Target, flagellar assembly factor FliW: MSTLVFEQPMPGLDPHTVYELDAVDGADGVFSLRPSDAPDVRLFVLEAAVYAPEYAPEVERASAEVGLGPGDSPRLLVVATPGESGTSVNLAAPVVVNESEGRAVQAILEGWDLRAPLP

Starting nanobody, numbered sequentially along its chain: EVKLVESGGGLVQPGGSLRLSCAASGGTLSFYLTGWYRQTPGKQRDLVADILKDLGADYGDSVKGRFTISRDNTKNTVYLQMNSLKPEDTAVYYCARPKDLEGAVYFREDFYWGQGTQVTVSS

The two are predicted to dock like this:
């Protein structure tokens, strides 16, 4: 369990900025993400390094927003949406994390799939 | 309409075990986040455990290592195996599933809920 503090609310999730990130049992790199002040709200995020290892978006602005410098690598989490034909992930809006400080921001990217199939 | 029916509750001594079942009719559990919540008087419903097809299982901190959620898709049923029960596990246990698959964000107000089954762990 860890706490992420978002620099601003994720789109559609006003006014929540403080989240608890919990590992899900039985699936490496899967996490539950919940606002600390709204236990009735939850999403699932996947470790991009585990589930999309070739995903290398340009996130320099988002990285700087969370306090990362040019030589630092952000942790990237992608939001999962389950469906009848399987789970998809949003590669167009990664959560960019400064893991050492617990700071996060959701970046909005062009040219990436909003609903990419889970490999 | 999906109907969820919980069973398997009862009175048990501390350190004992129970297995709860949640059988669904009118709709499948297979693709849905399906789970167990518990409520004591005067408090909100707390997540105990849930399970999702491709994403595994999640547990509340107080039950990790003691409780196991599982699913049998052929019986359209979700189970909660409860071991090493403690008096603080005493609650009404509810099964729940979202009404729809749409969206990445889960709001509990948009779930189907069962009627609940009482679990009592008495010292």
């Amino acid at each position: 369990m860890s706490t992420l503090v978002f620099e601003q609310p994720m789109p559609g999730l006003d006014p929540h900025t403080v989240y608890e990130l919990d590992a899900v049992d039985g699936a490496d790199g899967v996490f539950s993400l919940r606002p600390s002040d709204a236990p009735d709200v939850r999403l699932f995020v996947l470790e991009a390094a585990v589930y999309a290892p070739e995903y290398a978006p340009e996130v320099e602005r988002a990285s700087a927003e969370v306090g990362l410098g040019p030589g630092d690598s952000p942790r990237l989490l992608v939001v999962a949406t389950p469906g009848e034909s399987g789970t998809s992930v949003n590669l167009a809006a990664p959560v960019v994390v400064n893991e050492s400080e617990g700071r996060a921001v959701q970046a909005i990217l062009e040219g990436w799939d909003l609903r990419a199939p889970l490999p | 309409e999906v109907k969820l029916v919980e069973s398997g509750g009862g009175l048990v001594q501390p350190g004992g075990s129970l297995r709860l079942s949640c059988a669904a009719s009118g709709g499948t559990l297979s693709f849905y986040l399906t789970g167990w919540y518990r409520q004591t008087p005067g408090k909100q419903r707390d997540l105990v455990a849930d399970i999702l097809k491709d994403l595994g299982a999640d547990y509340g901190d107080s039950v990790k290592g003691r409780f196991t959620i599982s699913r049998d898709n052929t019986k359209n049923t979700v189970y909660l195996q409860m071991n090493s029960l403690k008096p603080e596990d005493t609650a009404v246990y509810y099964c729940a599933r979202p009404k729809d698959l749409e969206g990445a964000v889960y709001f509990r107000e948009d779930f189907y809920w069962g009627q609940g089954t009482q679990v009592t762990v008495s010292s």

All structures and binding effects described here were computed and have yet to be checked by experiment.

The first variant, p.Val105Ile in the binder's CDR3, was predicted to leave binding about unchanged. Valine rested against target Leu13 and Leu43, and isoleucine met the same hydrophobic residues, apparently gaining nothing from its extra carbon. The starting design remained the current lead.

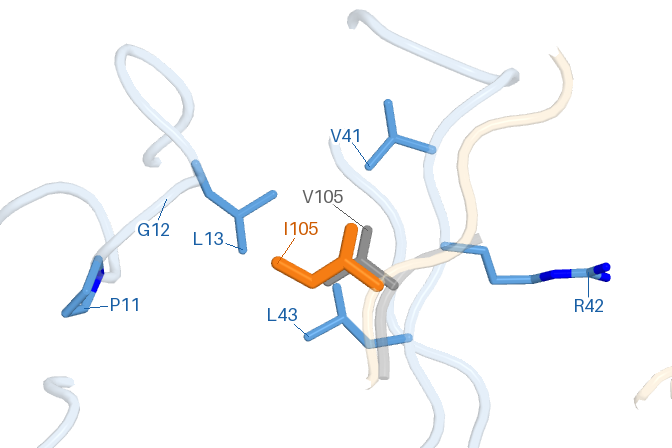
The p.Val105Ile edit near target Leu13 and Leu43, with the old side chain gray, the new one orange and target residues blue. Here and below, any dashes link polar atoms that lie close in one sampled model; the text counts only contacts that most of the models share.

The p.Val105Phe edit was predicted to impair binding severely. No reliable bound arrangement emerged, so its contacts could not be read. A rigid ring may have been too large for the space valine occupied beside target Leu13 and Leu43.

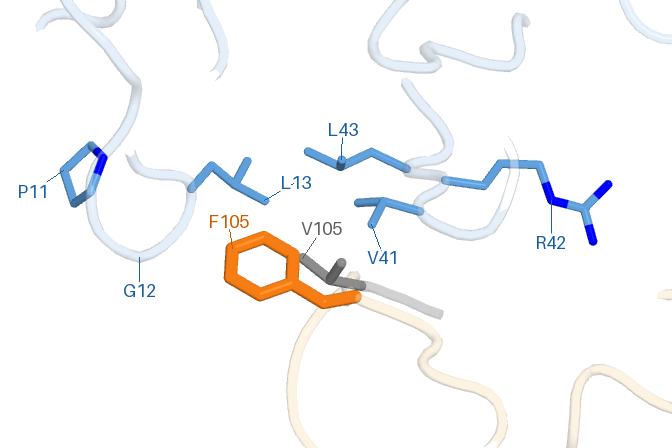
The p.Val105Phe edit with target Leu13, Val41 and Leu43.

With p.Val105Trp, predicted binding was also greatly impaired. This variant likewise could not be placed with confidence. Taken with isoleucine and phenylalanine, it suggested that the site suited a compact aliphatic side chain, and Val105 stayed.

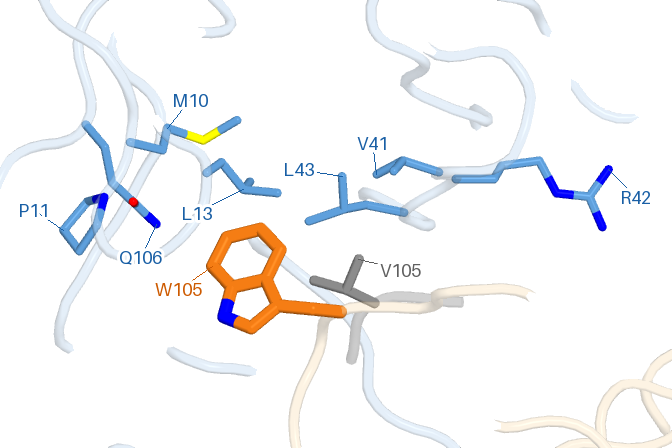
The p.Val105Trp edit among target Met10, Leu13, Leu43 and Gln106.

Together, p.Gly103Ala and p.Phe107Arg in CDR3 were predicted to improve binding greatly. Gly103 had grazed target Thr81, and alanine lay lightly against Ala80, Thr81 and Pro82. At position 107, phenylalanine's packing against target Val41 gave way to a hydrogen bond from arginine to the backbone of target Gly12. Binder Glu102 also gained a salt bridge with target Arg115. The new polar contacts may have helped, but neither edit was tested alone. Both were carried forward in the current lead.

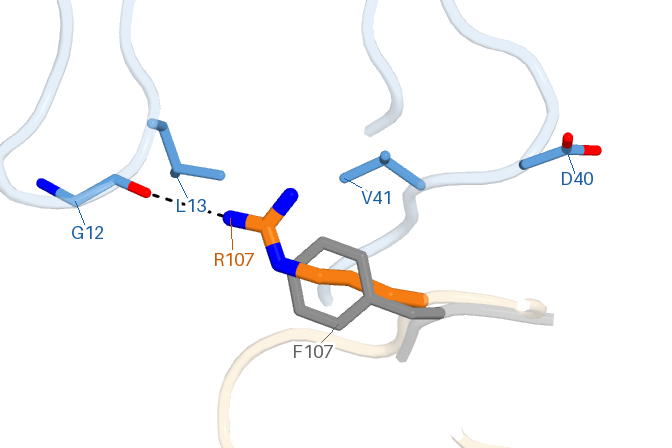
The p.Phe107Arg edit beside target Gly12, Leu13, Asp40 and Val41.

The p.Leu101Pro edit made little difference to predicted binding and was not kept. Leucine in CDR3 had lain against target Gly83 and Glu84, whereas proline only brushed Pro82. Binder Glu102 traded its salt bridge with target Arg115 for contact with Gly83. Binder Leu52 reached target Phe44, while binder Tyr106 stopped packing against target Arg42. These shifts may have roughly cancelled.

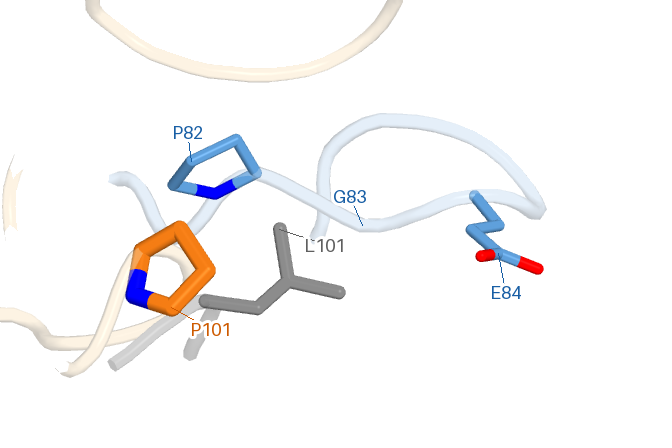
The p.Leu101Pro edit with target Pro82, Gly83 and Glu84.

A variant combining p.Asp54Asn in CDR2 with p.Val105Leu in CDR3 was predicted to impair binding sharply. In the current lead, Asp54 hydrogen-bonded to the backbone and side chain of target Thr87, and Val105 sat against target Leu13 and Leu43. The variant gave no trustworthy complex for comparison. The lost charge, leucine's different shape or both could have been responsible.

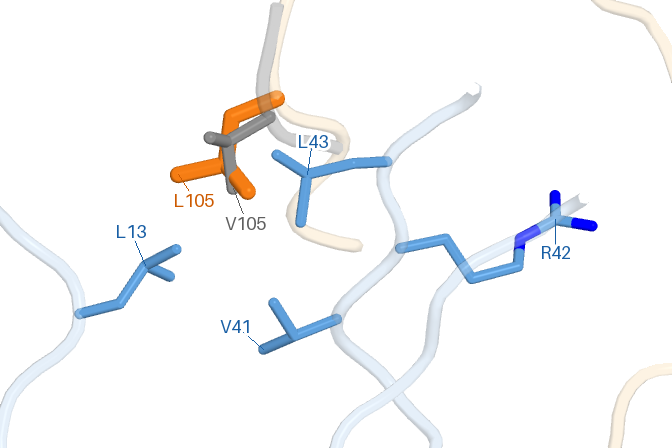
The p.Val105Leu edit near target Leu13, Val41, Arg42 and Leu43.

Pairing p.Leu52Trp with p.Asp54Glu in CDR2 impaired predicted binding. Leu52 had contacted target Pro82, while tryptophan also covered Phe44, Ala80, Thr81 and Thr87 and hydrogen-bonded to Thr87. Glu54 kept the hydrogen bonds to Thr87 but no longer packed against it. Binder Tyr32 gained contacts with target Gly83 and Glu84, but binder Leu55, Leu101 and Tyr106 lost packing against target Phe44, Gly83 and Arg42, respectively. One or both larger side chains may have displaced their neighbours, and neither was kept.

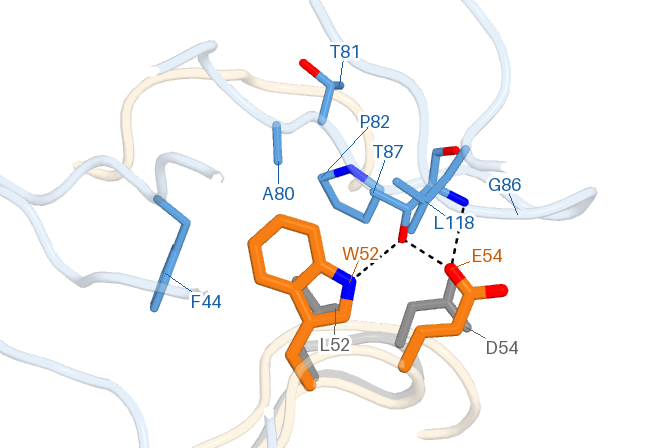
The p.Leu52Trp and p.Asp54Glu edits with target Phe44, Pro82 and Thr87.

The CDR2 edit p.Tyr59Glu was predicted to impair binding. Tyrosine had leaned on target Asp25, but glutamate found no lasting partner. Binder Ala57 lost its backbone hydrogen bond with Asp25, and binder Asp58 sat close to that like charge while losing its salt bridge with target Arg42. Binder Arg108 also lost its hydrogen bond to target Pro39. Added negative charge beside an acidic target loop plausibly unsettled this stretch.

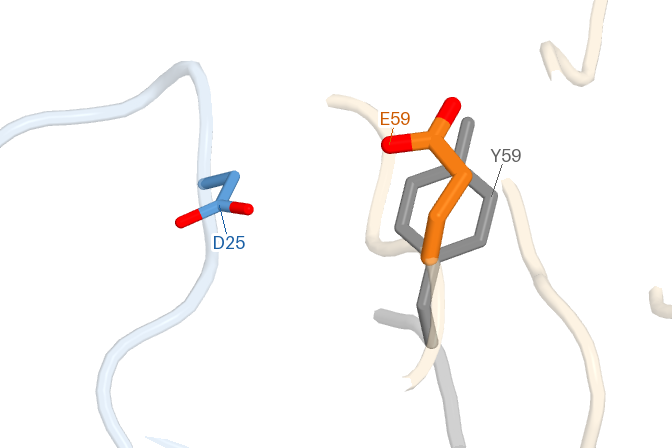
The p.Tyr59Glu edit beside target Asp25.

Predicted binding was heavily impaired by p.Glu102Leu in CDR3. Glutamate had formed a salt bridge with target Arg115, which leucine could not supply, and the variant's placement was uncertain. That bridge had also disappeared with p.Leu101Pro at no evident cost, so its loss seemed an incomplete explanation. A hydrophobic side chain may itself have been unsuitable here.

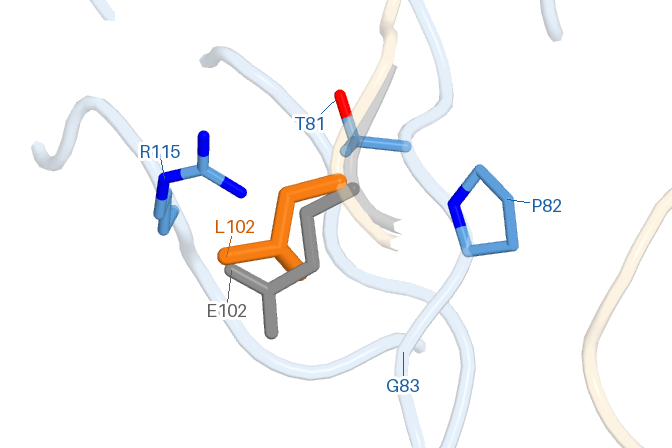
The p.Glu102Leu edit with target Thr81, Pro82, Gly83 and Arg115.

Further along CDR3, p.Tyr106Asp was predicted to impair binding. Aspartate kept tyrosine's backbone hydrogen bond and packing with target Arg42 and added a salt bridge to it, but gave up the ring's contacts with target Phe44 and Pro82. Binder Arg108 also came near the like charge of target Arg34. The new ion pair apparently did not make up for these changes.

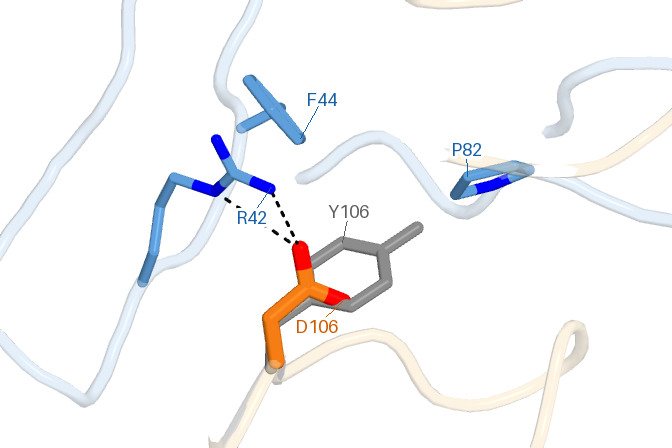
The p.Tyr106Asp edit among target Arg42, Phe44 and Pro82.

For p.Asp54Trp with p.Ala103Phe, the prediction was greatly impaired binding. Trp54 lay against target Pro82, Thr87 and Leu118 and still hydrogen-bonded to Thr87, though no longer to its backbone. Phe103 only skimmed target Thr81. Binder Ala57 and Tyr59 lost their contacts with target Asp25, and binder Arg108 lost its bond to target Pro39. The added bulk may have shifted the binder, but the cost could not be assigned to either edit.

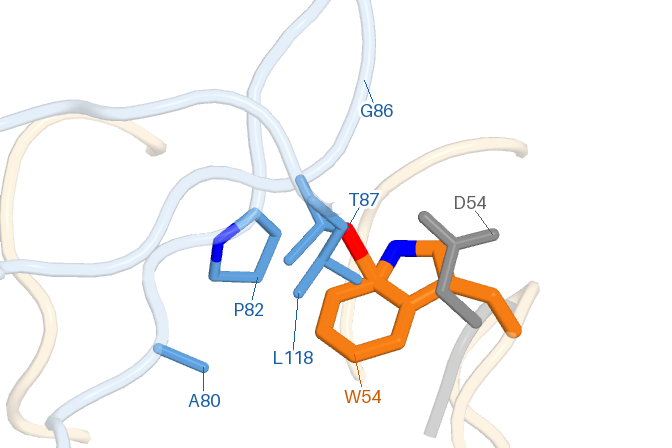
The p.Asp54Trp edit near target Pro82, Thr87 and Leu118.

The p.Arg108Lys edit in CDR3 was predicted to impair binding. Lysine preserved the salt bridge, packing and backbone hydrogen bond with target Asp40, but lacked arginine's bond to the Pro39 backbone. Elsewhere, binder Asp54 lost its hold on target Thr87, while binder Leu52 gained contact with target Phe44. Conserving the charge thus seemed insufficient to preserve the wider interface.

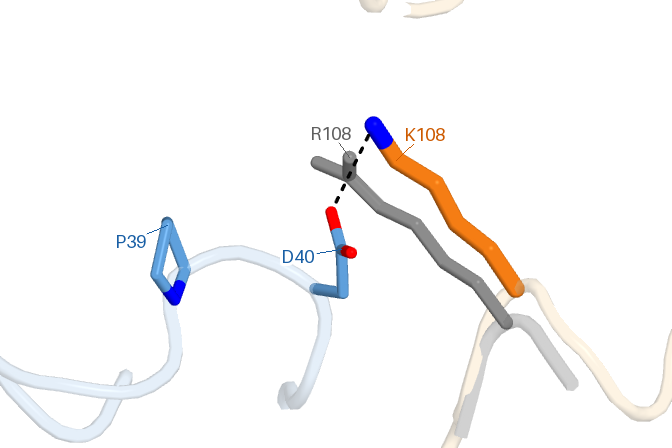
The p.Arg108Lys edit beside target Pro39 and Asp40.

With p.Ala103Ile, predicted binding improved, and this variant became the current lead. Like alanine, isoleucine made only glancing contact with target Ala80, Thr81 and Pro82. Its neighbour Glu102, however, gained a backbone-to-backbone hydrogen bond with Pro82, while binder Tyr106 stopped packing against target Arg42. The branched side chain may have acted indirectly, by favouring a CDR3 shape that paired with this target strand.

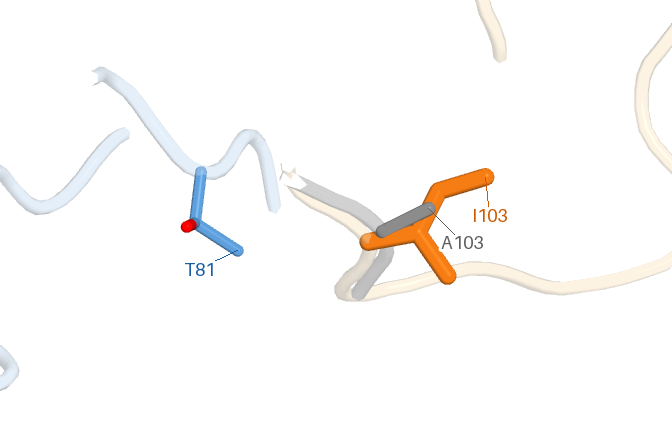
The p.Ala103Ile edit next to target Thr81.

In CDR2, p.Leu52Asn was predicted to improve binding and joined the current lead. Leucine had packed against target Pro82, which asparagine scarcely reached. Binder framework residue Tyr37 gained a hydrogen bond to target Arg42, and binder Leu55 and Asp58 gained packing against target Pro82 and Phe44, respectively. Binder Arg108 lost its backbone bond with target Asp40. A smaller, polar residue may have let its neighbours settle closer, a reading consistent with the earlier Trp52 variant.

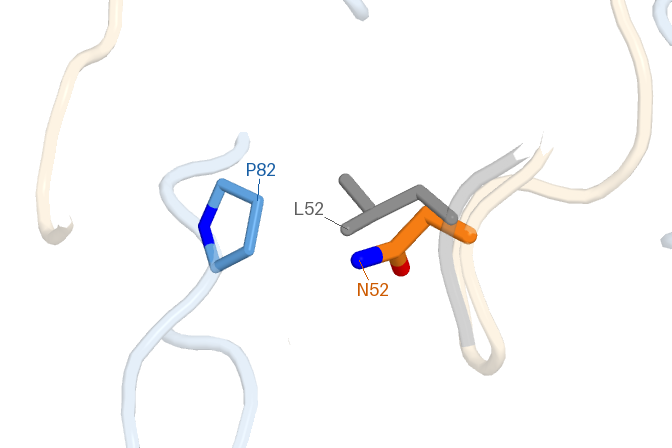
The p.Leu52Asn edit next to target Pro82.

The nearby p.Leu55Val edit was predicted to impair binding strongly. Leucine spanned target Val30, Phe44 and Pro82. Valine retained Val30 and Phe44 but missed Pro82, and binder Asp58 lost contact with Phe44. The shorter side chain, branched closer to the backbone, probably fitted this hydrophobic patch less well.

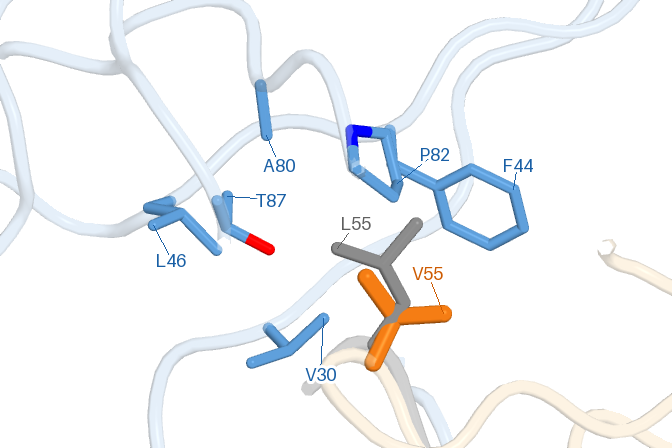
The p.Leu55Val edit among target Val30, Phe44 and Pro82.

At p.Tyr106Trp, a large impairment of binding was predicted. Tryptophan kept the backbone hydrogen bond with target Arg42 and the contact with Phe44, and added packing against Arg42 and Pro82. Binder Asp54 also reached target Leu118. These contacts did not explain the result, and tyrosine was retained.

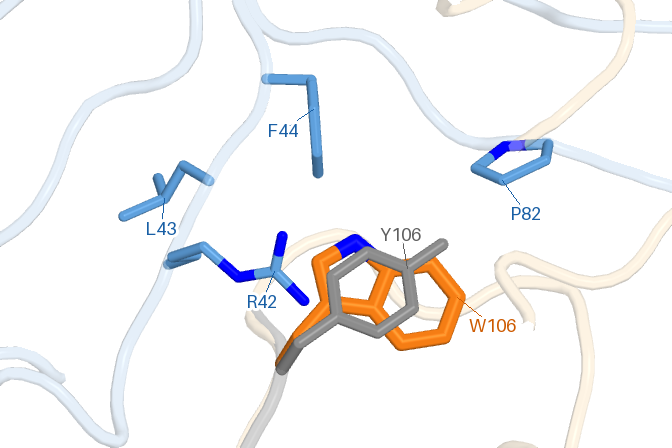
The p.Tyr106Trp edit with target Arg42, Leu43, Phe44 and Pro82.

The p.Leu55Pro edit was predicted to impair binding severely. No dependable complex was obtained to compare with leucine's contacts at target Val30, Phe44 and Pro82. Like valine, proline lacked leucine's reach, and its constrained backbone may also have distorted CDR2.

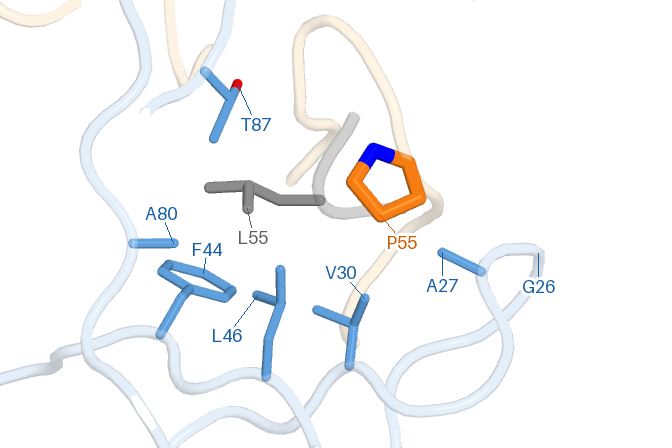
The p.Leu55Pro variant overlaid on the earlier design's pose, with target Val30, Phe44 and Leu46.

The best design overall differed from the start by p.Leu52Asn, p.Gly103Ile and p.Phe107Arg. It was predicted to bind far better than the starting nanobody, with a confidently modelled interface.

Final sequence: EVKLVESGGGLVQPGGSLRLSCAASGGTLSFYLTGWYRQTPGKQRDLVADINKDLGADYGDSVKGRFTISRDNTKNTVYLQMNSLKPEDTAVYYCARPKDLEIAVYRREDFYWGQGTQVTVSS

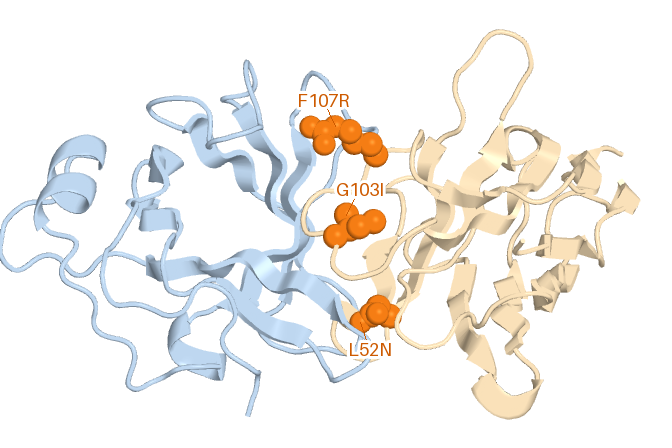
The whole final complex, with FliW pale blue, the nanobody pale orange and the side chains changed by p.Leu52Asn, p.Gly103Ile and p.Phe107Arg as orange spheres.

The predictions favoured a binder that covered FliW's hydrophobic patches with closely sized side chains. Binder Leu33, Leu55 and Tyr106 gathered around target Phe44, with leucine preferred at 55 and tyrosine at 106. Target Leu13 and Leu43 suited valine or isoleucine at binder position 105.

Polar contacts completed the site. Binder Asp50, Asp58 and Tyr37 engaged target Arg42, with Asp58 also reaching Ser32 and Arg34. Binder Asp54 held target Thr87, binder Arg108 paired with target Asp40, and the backbones of binder Ala57, Glu102 and Tyr106 bonded to target Asp25, Pro82 and Arg42, respectively. Asparagine at 52 and isoleucine at 103 were favoured despite little direct contact, while arginine at 107 was supported only as part of a pair.

The predictions argued against aromatic rings at 105, shorter residues at 55, aspartate or tryptophan at 106, leucine at 102, lysine at 108 and an acidic residue at 59 facing target Asp25. Added contact at an edited residue was, by itself, a poor guide to predicted binding.